The starting design is a 72-residue minibinder that sits along a β-strand of its target, an acyl-CoA thioesterase from Acidobacteriota. Nothing here is measured: all structures and effects on binding are computed predictions.

Target sequence: MRAISCQVRVRYAETDAMGVAYYANYLTWFEVGRCDLLRQLGSSYRDIEHEDQIYLPVIEAHCRYKSPAHYDDVIEIKTTVTHPSRARIRFDYELARLEDRTVVATGSTLHVATTRDGKICKLPKRLTELFA

Starting binder sequence: SDARRRLREARARFNPETGDFTLLLRFEGGRFAYLAFDAREREIRIRFSPRLTAEEKRFHLRKADAELRENR

This is the structural model for those sequences.
Amino acid sequence: MRAISCQVRVRYAETDAMGVAYYANYLTWFEVGRCDLLRQLGSSYRDIEHEDQIYLPVIEAHCRYKSPAHYDDVIEIKTTVTHPSRARIRFDYELARLEDRTVVATGSTLHVATTRDGKICKLPKRLTELFA
Amino acid sequence: SDARRRLREARARFNPETGDFTLLLRFEGGRFAYLAFDAREREIRIRFSPRLTAEEKRFHLRKADAELRENR
Repeated sequence: MRAISCQVRVRYAETDAMGVAYYANYLTWFEVGRCDLLRQLGSSYRDIEHEDQIYLPVIEAHCRYKSPAHYDDVIEIKTTVTHPSRARIRFDYELARLEDRTVVATGSTLHVATTRDGKICKLPKRLTELFA
Repeated sequence: SDARRRLREARARFNPETGDFTLLLRFEGGRFAYLAFDAREREIRIRFSPRLTAEEKRFHLRKADAELRENR
């Protein structure tokens, strides 16, 4: 199991009038986490798209909100990756406020490999080995 | 936006007794975006067809955010 963490600081534009982060921002923070995980593993979405000539669109996402995130909180994003089938990748996320270690949200995204024309295809061996 | 022009069907359901919410958008070409909010568990689950564009995803999420705010 590969787990990587990174951090984001909640920006004013990401919060509503009550200072609470919009629900959609958590999905963006998930994206930050998985992009960083790929980079730390020595890859990136750019590499995958240009070198392996596939896309990895999100087909499912789940977010459980446990505690609100507020402007200027620093959120640690802990991301893990698994590869549940020959065509699919799953990322799991745990988001915690760095200052007090409160878990603010958990979630997951499920991705499927597609060709450039949108047909489902198998993950290249390079990627399955990267996630092993 | 281009996402609005490609939209073919929109179904939103809000359950005032539970606070649960769903939003299904269907776009031309059979592409879809679906969101369900479970108020009791405080969970959002989303499904996107593989060919859904980034603009269509953003359009769906913005609509869902607006609806959830109006109903809380």

The binder's fourth strand pairs with the target through backbone hydrogen bonds, joining binder Arg42, Ile44, Ile46 and Phe48 to target Tyr65, Cys63, Ala61 and Ile59, respectively. The following loop reaches target Val112 and Gly118, while the binder's second helix lies against target Tyr22, Tyr23 and Leu27. Each round mutates the template, meaning the best binder so far, and is judged against it.

Q: In round 1, what comes of isoleucine 44 to methionine, isoleucine 46 to valine and aspartate 65 to glutamine?

A: Predicted affinity decreases, so the template stays. The two isoleucines pair with target Cys63 and Ala61, but the variant sits differently, and none of its new residues keeps a steady contact.

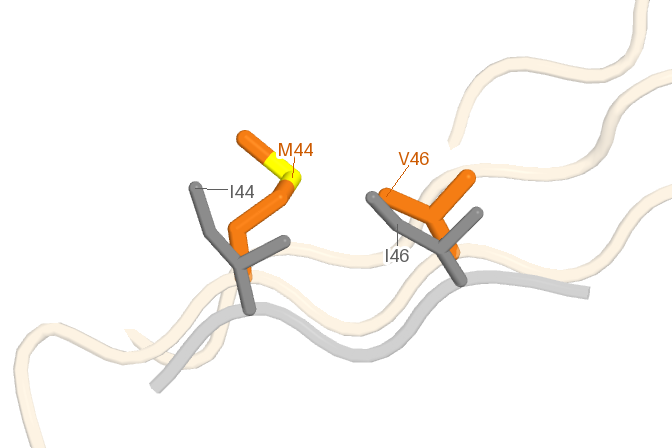
Isoleucine 44 to methionine and isoleucine 46 to valine, with the old binder overlaid on the new pose: old side chains are gray, new ones orange, and target residues, here too distant to draw, blue. These views use one predicted model apiece and draw its polar contacts as dashes; the text goes by what most predictions agree on, which may be fewer bonds.

Q: How does round 2 fare with aspartate 20 to asparagine and isoleucine 44 to methionine?

A: It scores far below the template and cannot be placed reliably. Binder Asp20 has no stable contact, whereas Ile44 rests on target Tyr65. That makes position 44 the likelier cause, though this round does not isolate it.

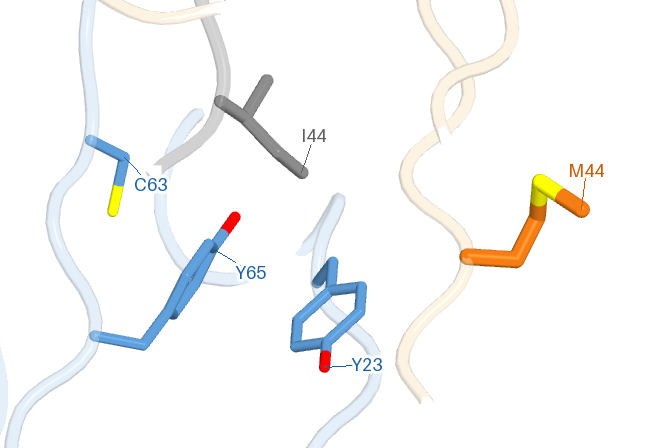
Isoleucine 44 to methionine, overlaid on the earlier pose beside target Tyr23, Cys63 and Tyr65.

Q: Round 3 combines glutamate 43 to serine, isoleucine 46 to alanine and proline 50 to alanine. What follows?

A: Binding is predicted to weaken greatly, and the pose becomes uncertain. Shortening these side chains probably sacrifices Glu43's salt bridge to target Arg64, along with nonpolar packing against target Ala61, Ile59 and Val112.

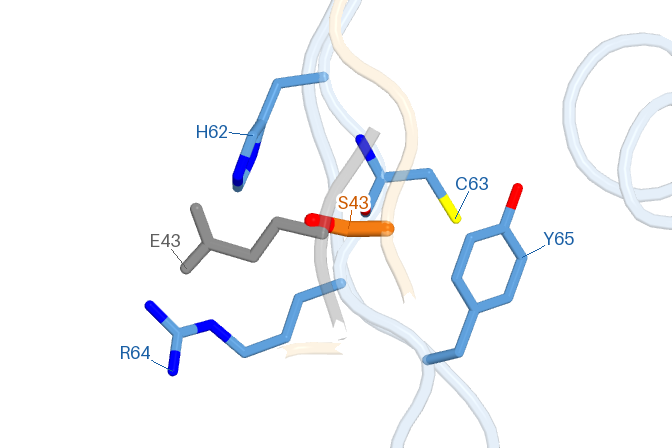
Glutamate 43 to serine, overlaid on the earlier pose near target His62 and Arg64.

Q: What does arginine 47 to glutamate do in round 4?

A: It is computed to be unfavorable. Binder Arg47 lies against target Glu60, while Glu47 finds no partner in an altered pose. Repulsion between the two carboxylates is a plausible reason.

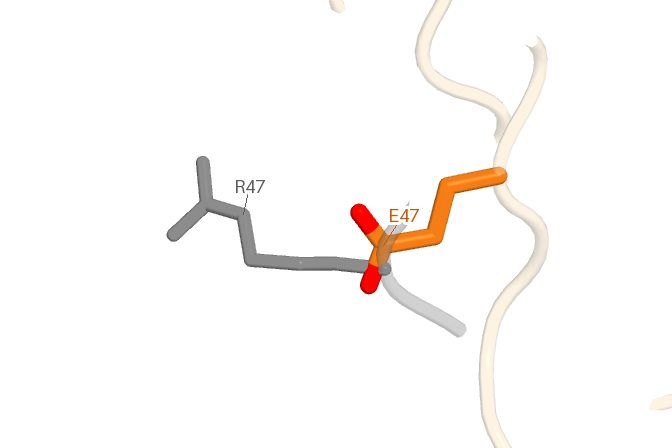
Arginine 47 to glutamate, with the old binder overlaid on the new pose.

Q: What about round 5, arginine 45 to histidine with phenylalanine 48 to glutamate?

A: The pair is expected to reduce affinity. The binder repositions, and these sites lose contact with target His62, Val58 and Ile59. A charged glutamate probably suits the latter two, both nonpolar, less than a phenyl ring does.

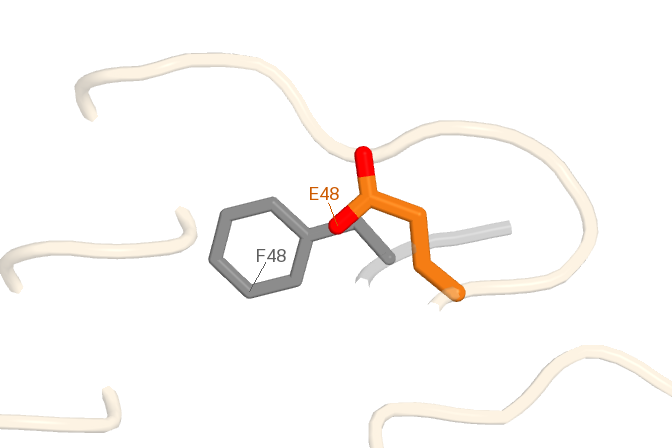
Phenylalanine 48 to glutamate, with the old binder overlaid on the new pose.

Q: Round 6 brings arginine 45 to glutamine, arginine 47 to asparagine and leucine 61 to tyrosine. How does it compare?

A: It scores below the template. Binder Gln45 and Tyr61 preserve the contacts with target His62 and Leu27, but the short Asn47 only grazes target Ile59 and Glu60. Its lost reach and charge may contribute.

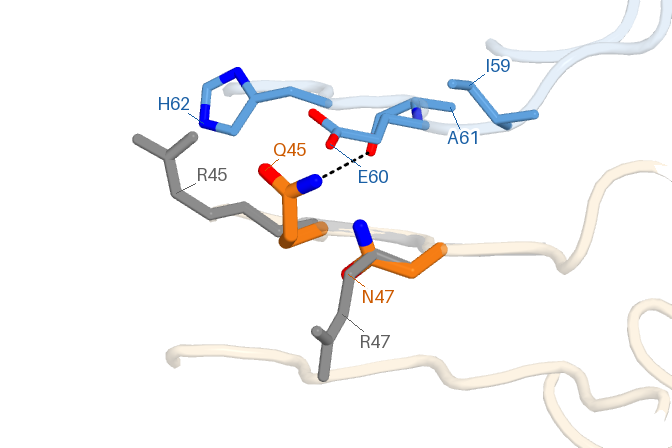
Arginine 45 to glutamine and arginine 47 to asparagine, with target Glu60 and His62.

Q: Where do isoleucine 44 to leucine and proline 50 to alanine lead in round 7?

A: Predicted affinity falls. No dependable pose emerges to show what becomes of the packing on target Tyr65, Ile59 and Val112. Leucine favors strands less than isoleucine does, and alanine is more flexible than proline, so either could matter.

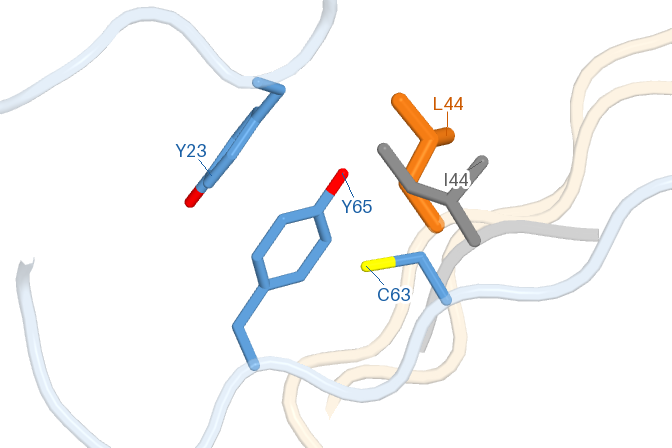
Isoleucine 44 to leucine, overlaid on the earlier pose beside target Tyr23, Cys63 and Tyr65.

Q: In round 8, what is the effect of arginine 45 to serine and arginine 69 to tyrosine?

A: They are computed to be strongly unfavorable, leaving the binder's placement in doubt. Serine offers little surface to target His62, and tyrosine cannot reproduce Arg69's salt bridge to target Asp16. Both losses may count.

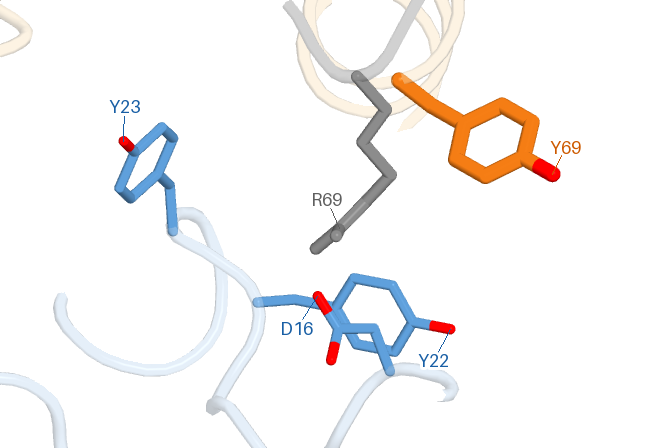
Arginine 69 to tyrosine, overlaid on the earlier pose near target Asp16, Tyr22 and Tyr23.

Q: How do phenylalanine 37 to isoleucine and isoleucine 46 to leucine perform in round 9?

A: They are predicted to weaken binding. The pose changes, and position 46 loses its pairing with target Ala61. Position 37 has no steady target contact before or after, though it might affect the binder's fold.

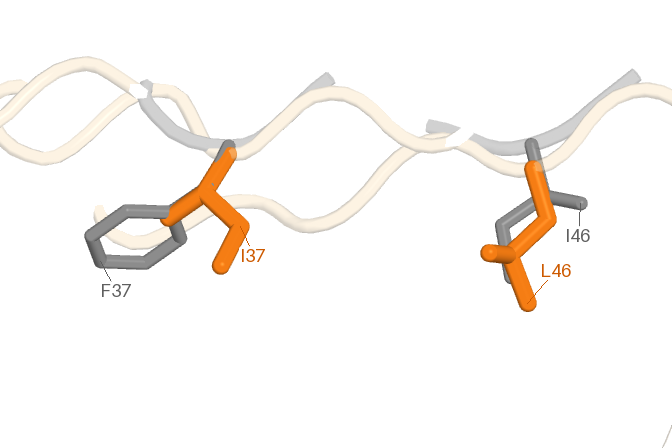
Isoleucine 46 to leucine and phenylalanine 37 to isoleucine, with the old binder overlaid on the new pose.

Q: Round 10 pairs arginine 45 to isoleucine with arginine 47 to glutamine. What happens?

A: Predicted affinity increases, and this variant becomes the template. Ile45 keeps the contact with target His62, while Gln47 only brushes target Ile59 and Glu60. Binder Phe37 and Ile46 gain packing on target Tyr23 and Leu27, although Glu43 loses its hydrogen bond to target His62 and some packing. The β-branched isoleucine may steady the strand, but neither mutation is tested alone.

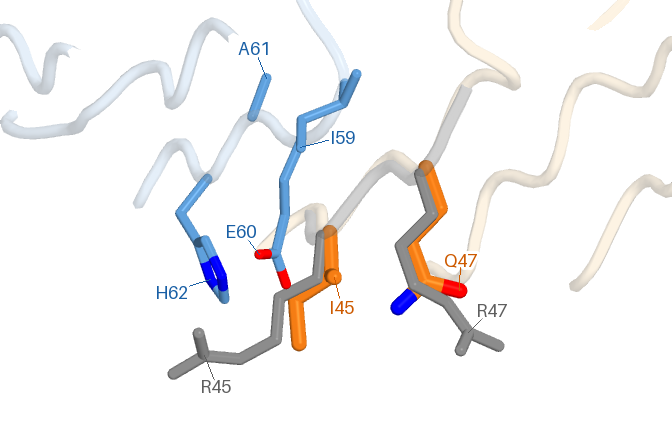
Arginine 45 to isoleucine and arginine 47 to glutamine, with target Glu60 and His62.

Q: What does aspartate 65 to glutamine do alone in round 11?

A: It is expected to reduce affinity. In this template, binder Asp65 hydrogen-bonds to the backbone of target Tyr23 and Ala24. The longer, neutral glutamine keeps only packing on Ala24, and binder Phe37 and Leu61 lose contacts too, which together may explain the drop.

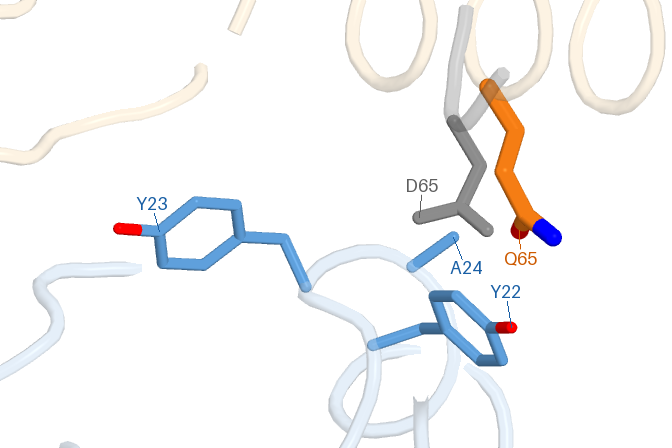
Aspartate 65 to glutamine, with target Tyr22, Tyr23 and Ala24.

Q: And glutamate 41 to leucine, in round 12?

A: Predicted affinity drops sharply, with no trustworthy pose. Leucine removes a negative charge near target Arg64. Yet Glu41 only skims that residue in this template, so the contacts hardly explain so large an effect.

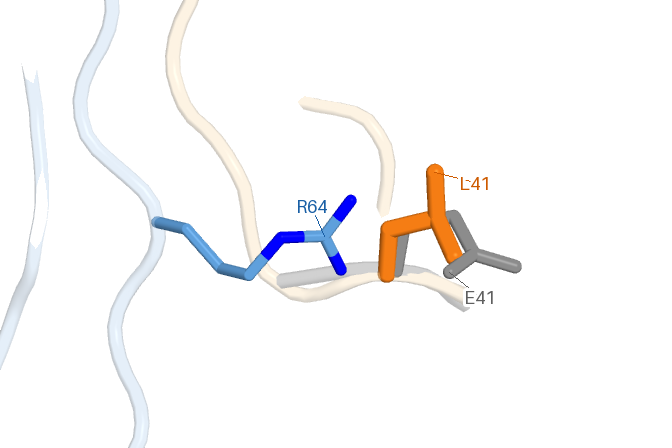
Glutamate 41 to leucine, overlaid on the earlier pose beside target Arg64.

Q: Round 13 makes glutamine 47 to arginine, proline 50 to isoleucine and aspartate 65 to glutamine. What results?

A: The set is predicted to strengthen binding, and all three enter the template. The restored Arg47 forms a salt bridge with target Glu60. Ile50 meets target Val112 and Ile120, where proline met Ile59 and Val112. Gln65 gives up aspartate's hydrogen bonds but rests on target Tyr22 and Tyr23, and binder Lys57 gains a hydrogen bond to the backbone of target Val58. Since Gln65 alone is unfavorable, the benefit probably depends on one or both of the other mutations.

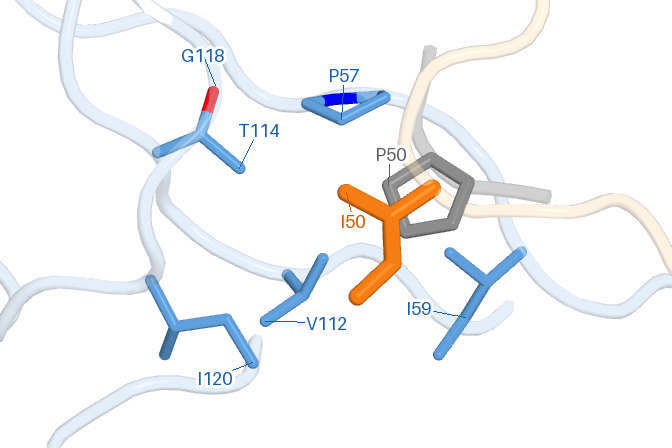
Proline 50 to isoleucine, with target Ile59, Val112 and Ile120.

Q: How does round 14 fare with isoleucine 50 to leucine, alanine 64 to glycine and arginine 69 to lysine?

A: It scores below the template. Leu50 trades target Val112 for Thr114, Lys69 largely loses target Tyr22, and binder Lys57's hydrogen bond disappears. Glycine may also loosen the helix. New contacts with target Tyr23 and Asp16 apparently do not compensate.

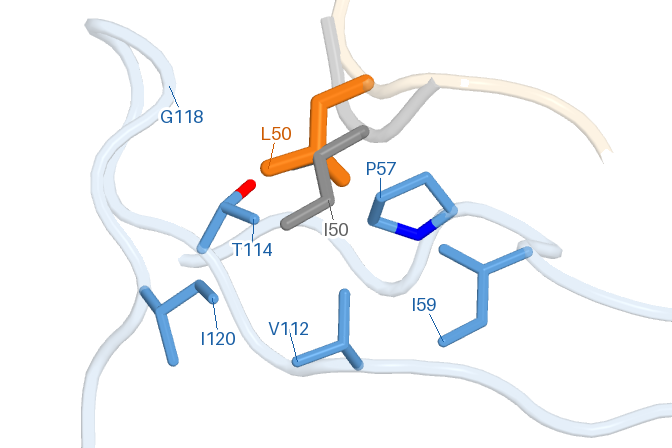
Isoleucine 50 to leucine, with target Val112, Thr114 and Ile120.

Q: In round 15, what comes of aspartate 2 to glutamate, isoleucine 44 to methionine and isoleucine 45 to arginine?

A: They are expected to reduce affinity greatly. The binder adopts another pose, in which positions 44 and 45 no longer hold target Tyr23, His62, Cys63 or Tyr65. Position 2 has no steady contact in either design.

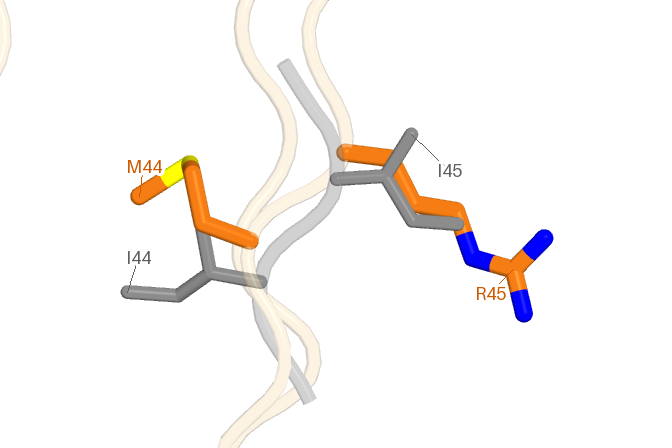
Isoleucine 44 to methionine and isoleucine 45 to arginine, with the old binder overlaid on the new pose.

Q: What does isoleucine 44 to methionine do by itself in round 16?

A: It is computed to be highly unfavorable. The pose shifts, and position 44 loses its backbone bond to target Cys63 and its packing on target Tyr23 and Tyr65. Binder Arg51 and Leu68 also lose contacts. In this template, flexible methionine may support the strand less well than isoleucine.

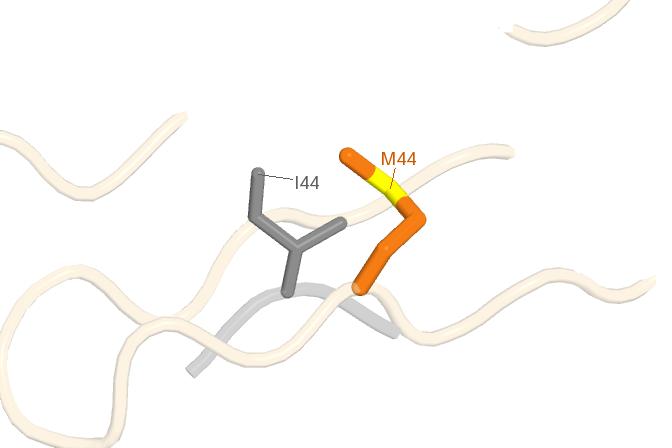
Isoleucine 44 to methionine, with the old binder overlaid on the new pose.

Q: What does aspartate 2 to glutamate do by itself in round 17?

A: It scores above the template and is carried forward. Neither side chain steadily touches the target from this spot in the first helix, so the contacts offer no explanation.

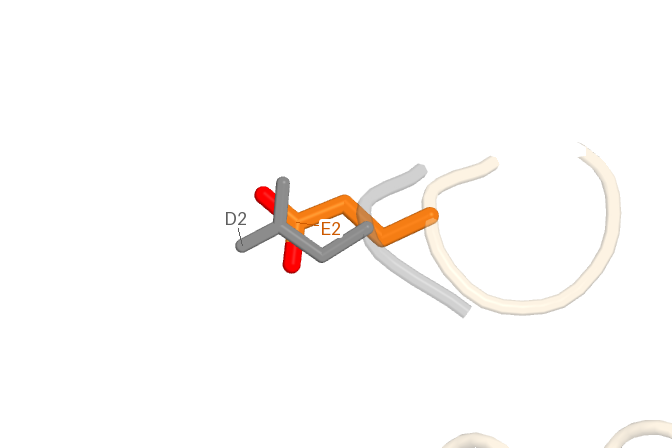
Aspartate 2 to glutamate, with no target residue near enough to draw.

Q: Round 18 combines glutamate 41 to aspartate, phenylalanine 48 to leucine and leucine 61 to aspartate. What follows?

A: Binding is predicted to weaken markedly, and the pose is unresolved. Asp41 may fall short of the salt bridge to target Arg64, Leu48 offers less surface to target Val58 and Ile59, and Asp61 would put a charge against target Leu27. Their shares cannot be separated.

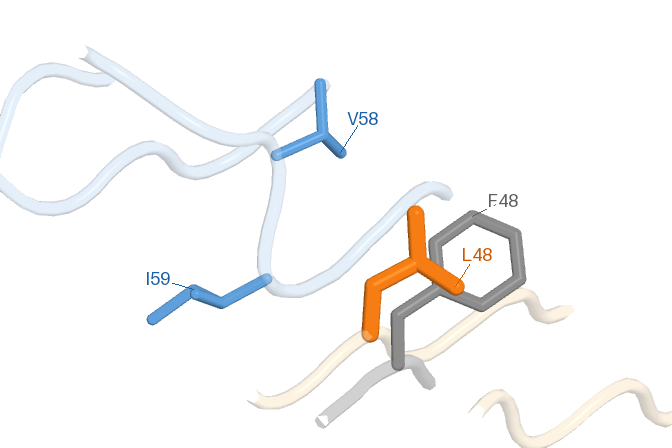
Phenylalanine 48 to leucine, overlaid on the earlier pose beside target Val58 and Ile59.

Q: How do isoleucine 44 to methionine and histidine 60 to threonine perform in round 19?

A: They are expected to enhance affinity, and both are kept. Met44 retains the backbone bond to target Cys63 and packing on target Tyr65, though not on Tyr23. Binder Phe37 now reaches Tyr65 too, while Arg69 leaves target Tyr22. Position 60 has no steady target contact before or after. The contrast with round 16 suggests that methionine depends on context, perhaps on Thr60, although Glu2 also differs.

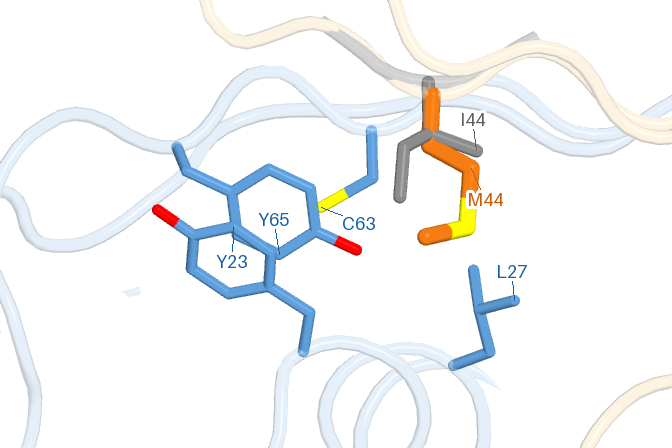
Isoleucine 44 to methionine, with target Tyr23, Leu27, Cys63 and Tyr65.

The round 19 design is the best overall, scoring far above the start with a confidently predicted interface. It differs from the start by Glu2, Met44, Ile45, Ile50, Thr60 and Gln65.

Final binder sequence: SEARRRLREARARFNPETGDFTLLLRFEGGRFAYLAFDAREREMIIRFSIRLTAEEKRFTLRKAQAELRENR

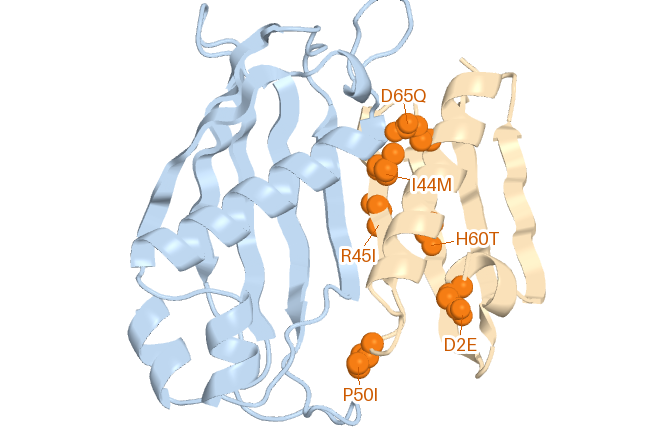
The final complex, with the target pale blue, the binder pale orange and side chains that differ from the start as orange spheres.

The predictions favor a binder that extends the target's sheet, pairing positions 42, 44, 46 and 48 with target Tyr65, Cys63, Ala61 and Ile59. The favored side chains along this strand are largely nonpolar: isoleucine at 45 and 46 and phenylalanine at 48. Position 44 takes isoleucine, or methionine in just one of the settings tried. Complementary charges flank this stretch, with binder Glu41 facing target Arg64 and binder Arg47 facing target Glu60.

Around the strand, the best design sets Ile50 against target Val112 and Ile120, Leu61 against target Leu27, and Phe37 against target Tyr23 and Tyr65. Most of these preferences come from combined mutations and remain tentative. Single mutations argue against an acid at 47, against leucine in place of the acid at 41, and against introducing Met44 or Gln65 alone. Less directly, the predictions also disfavor trimming strand side chains to alanine or serine, and placing charges at the nonpolar contacts made by binder positions 48 and 61.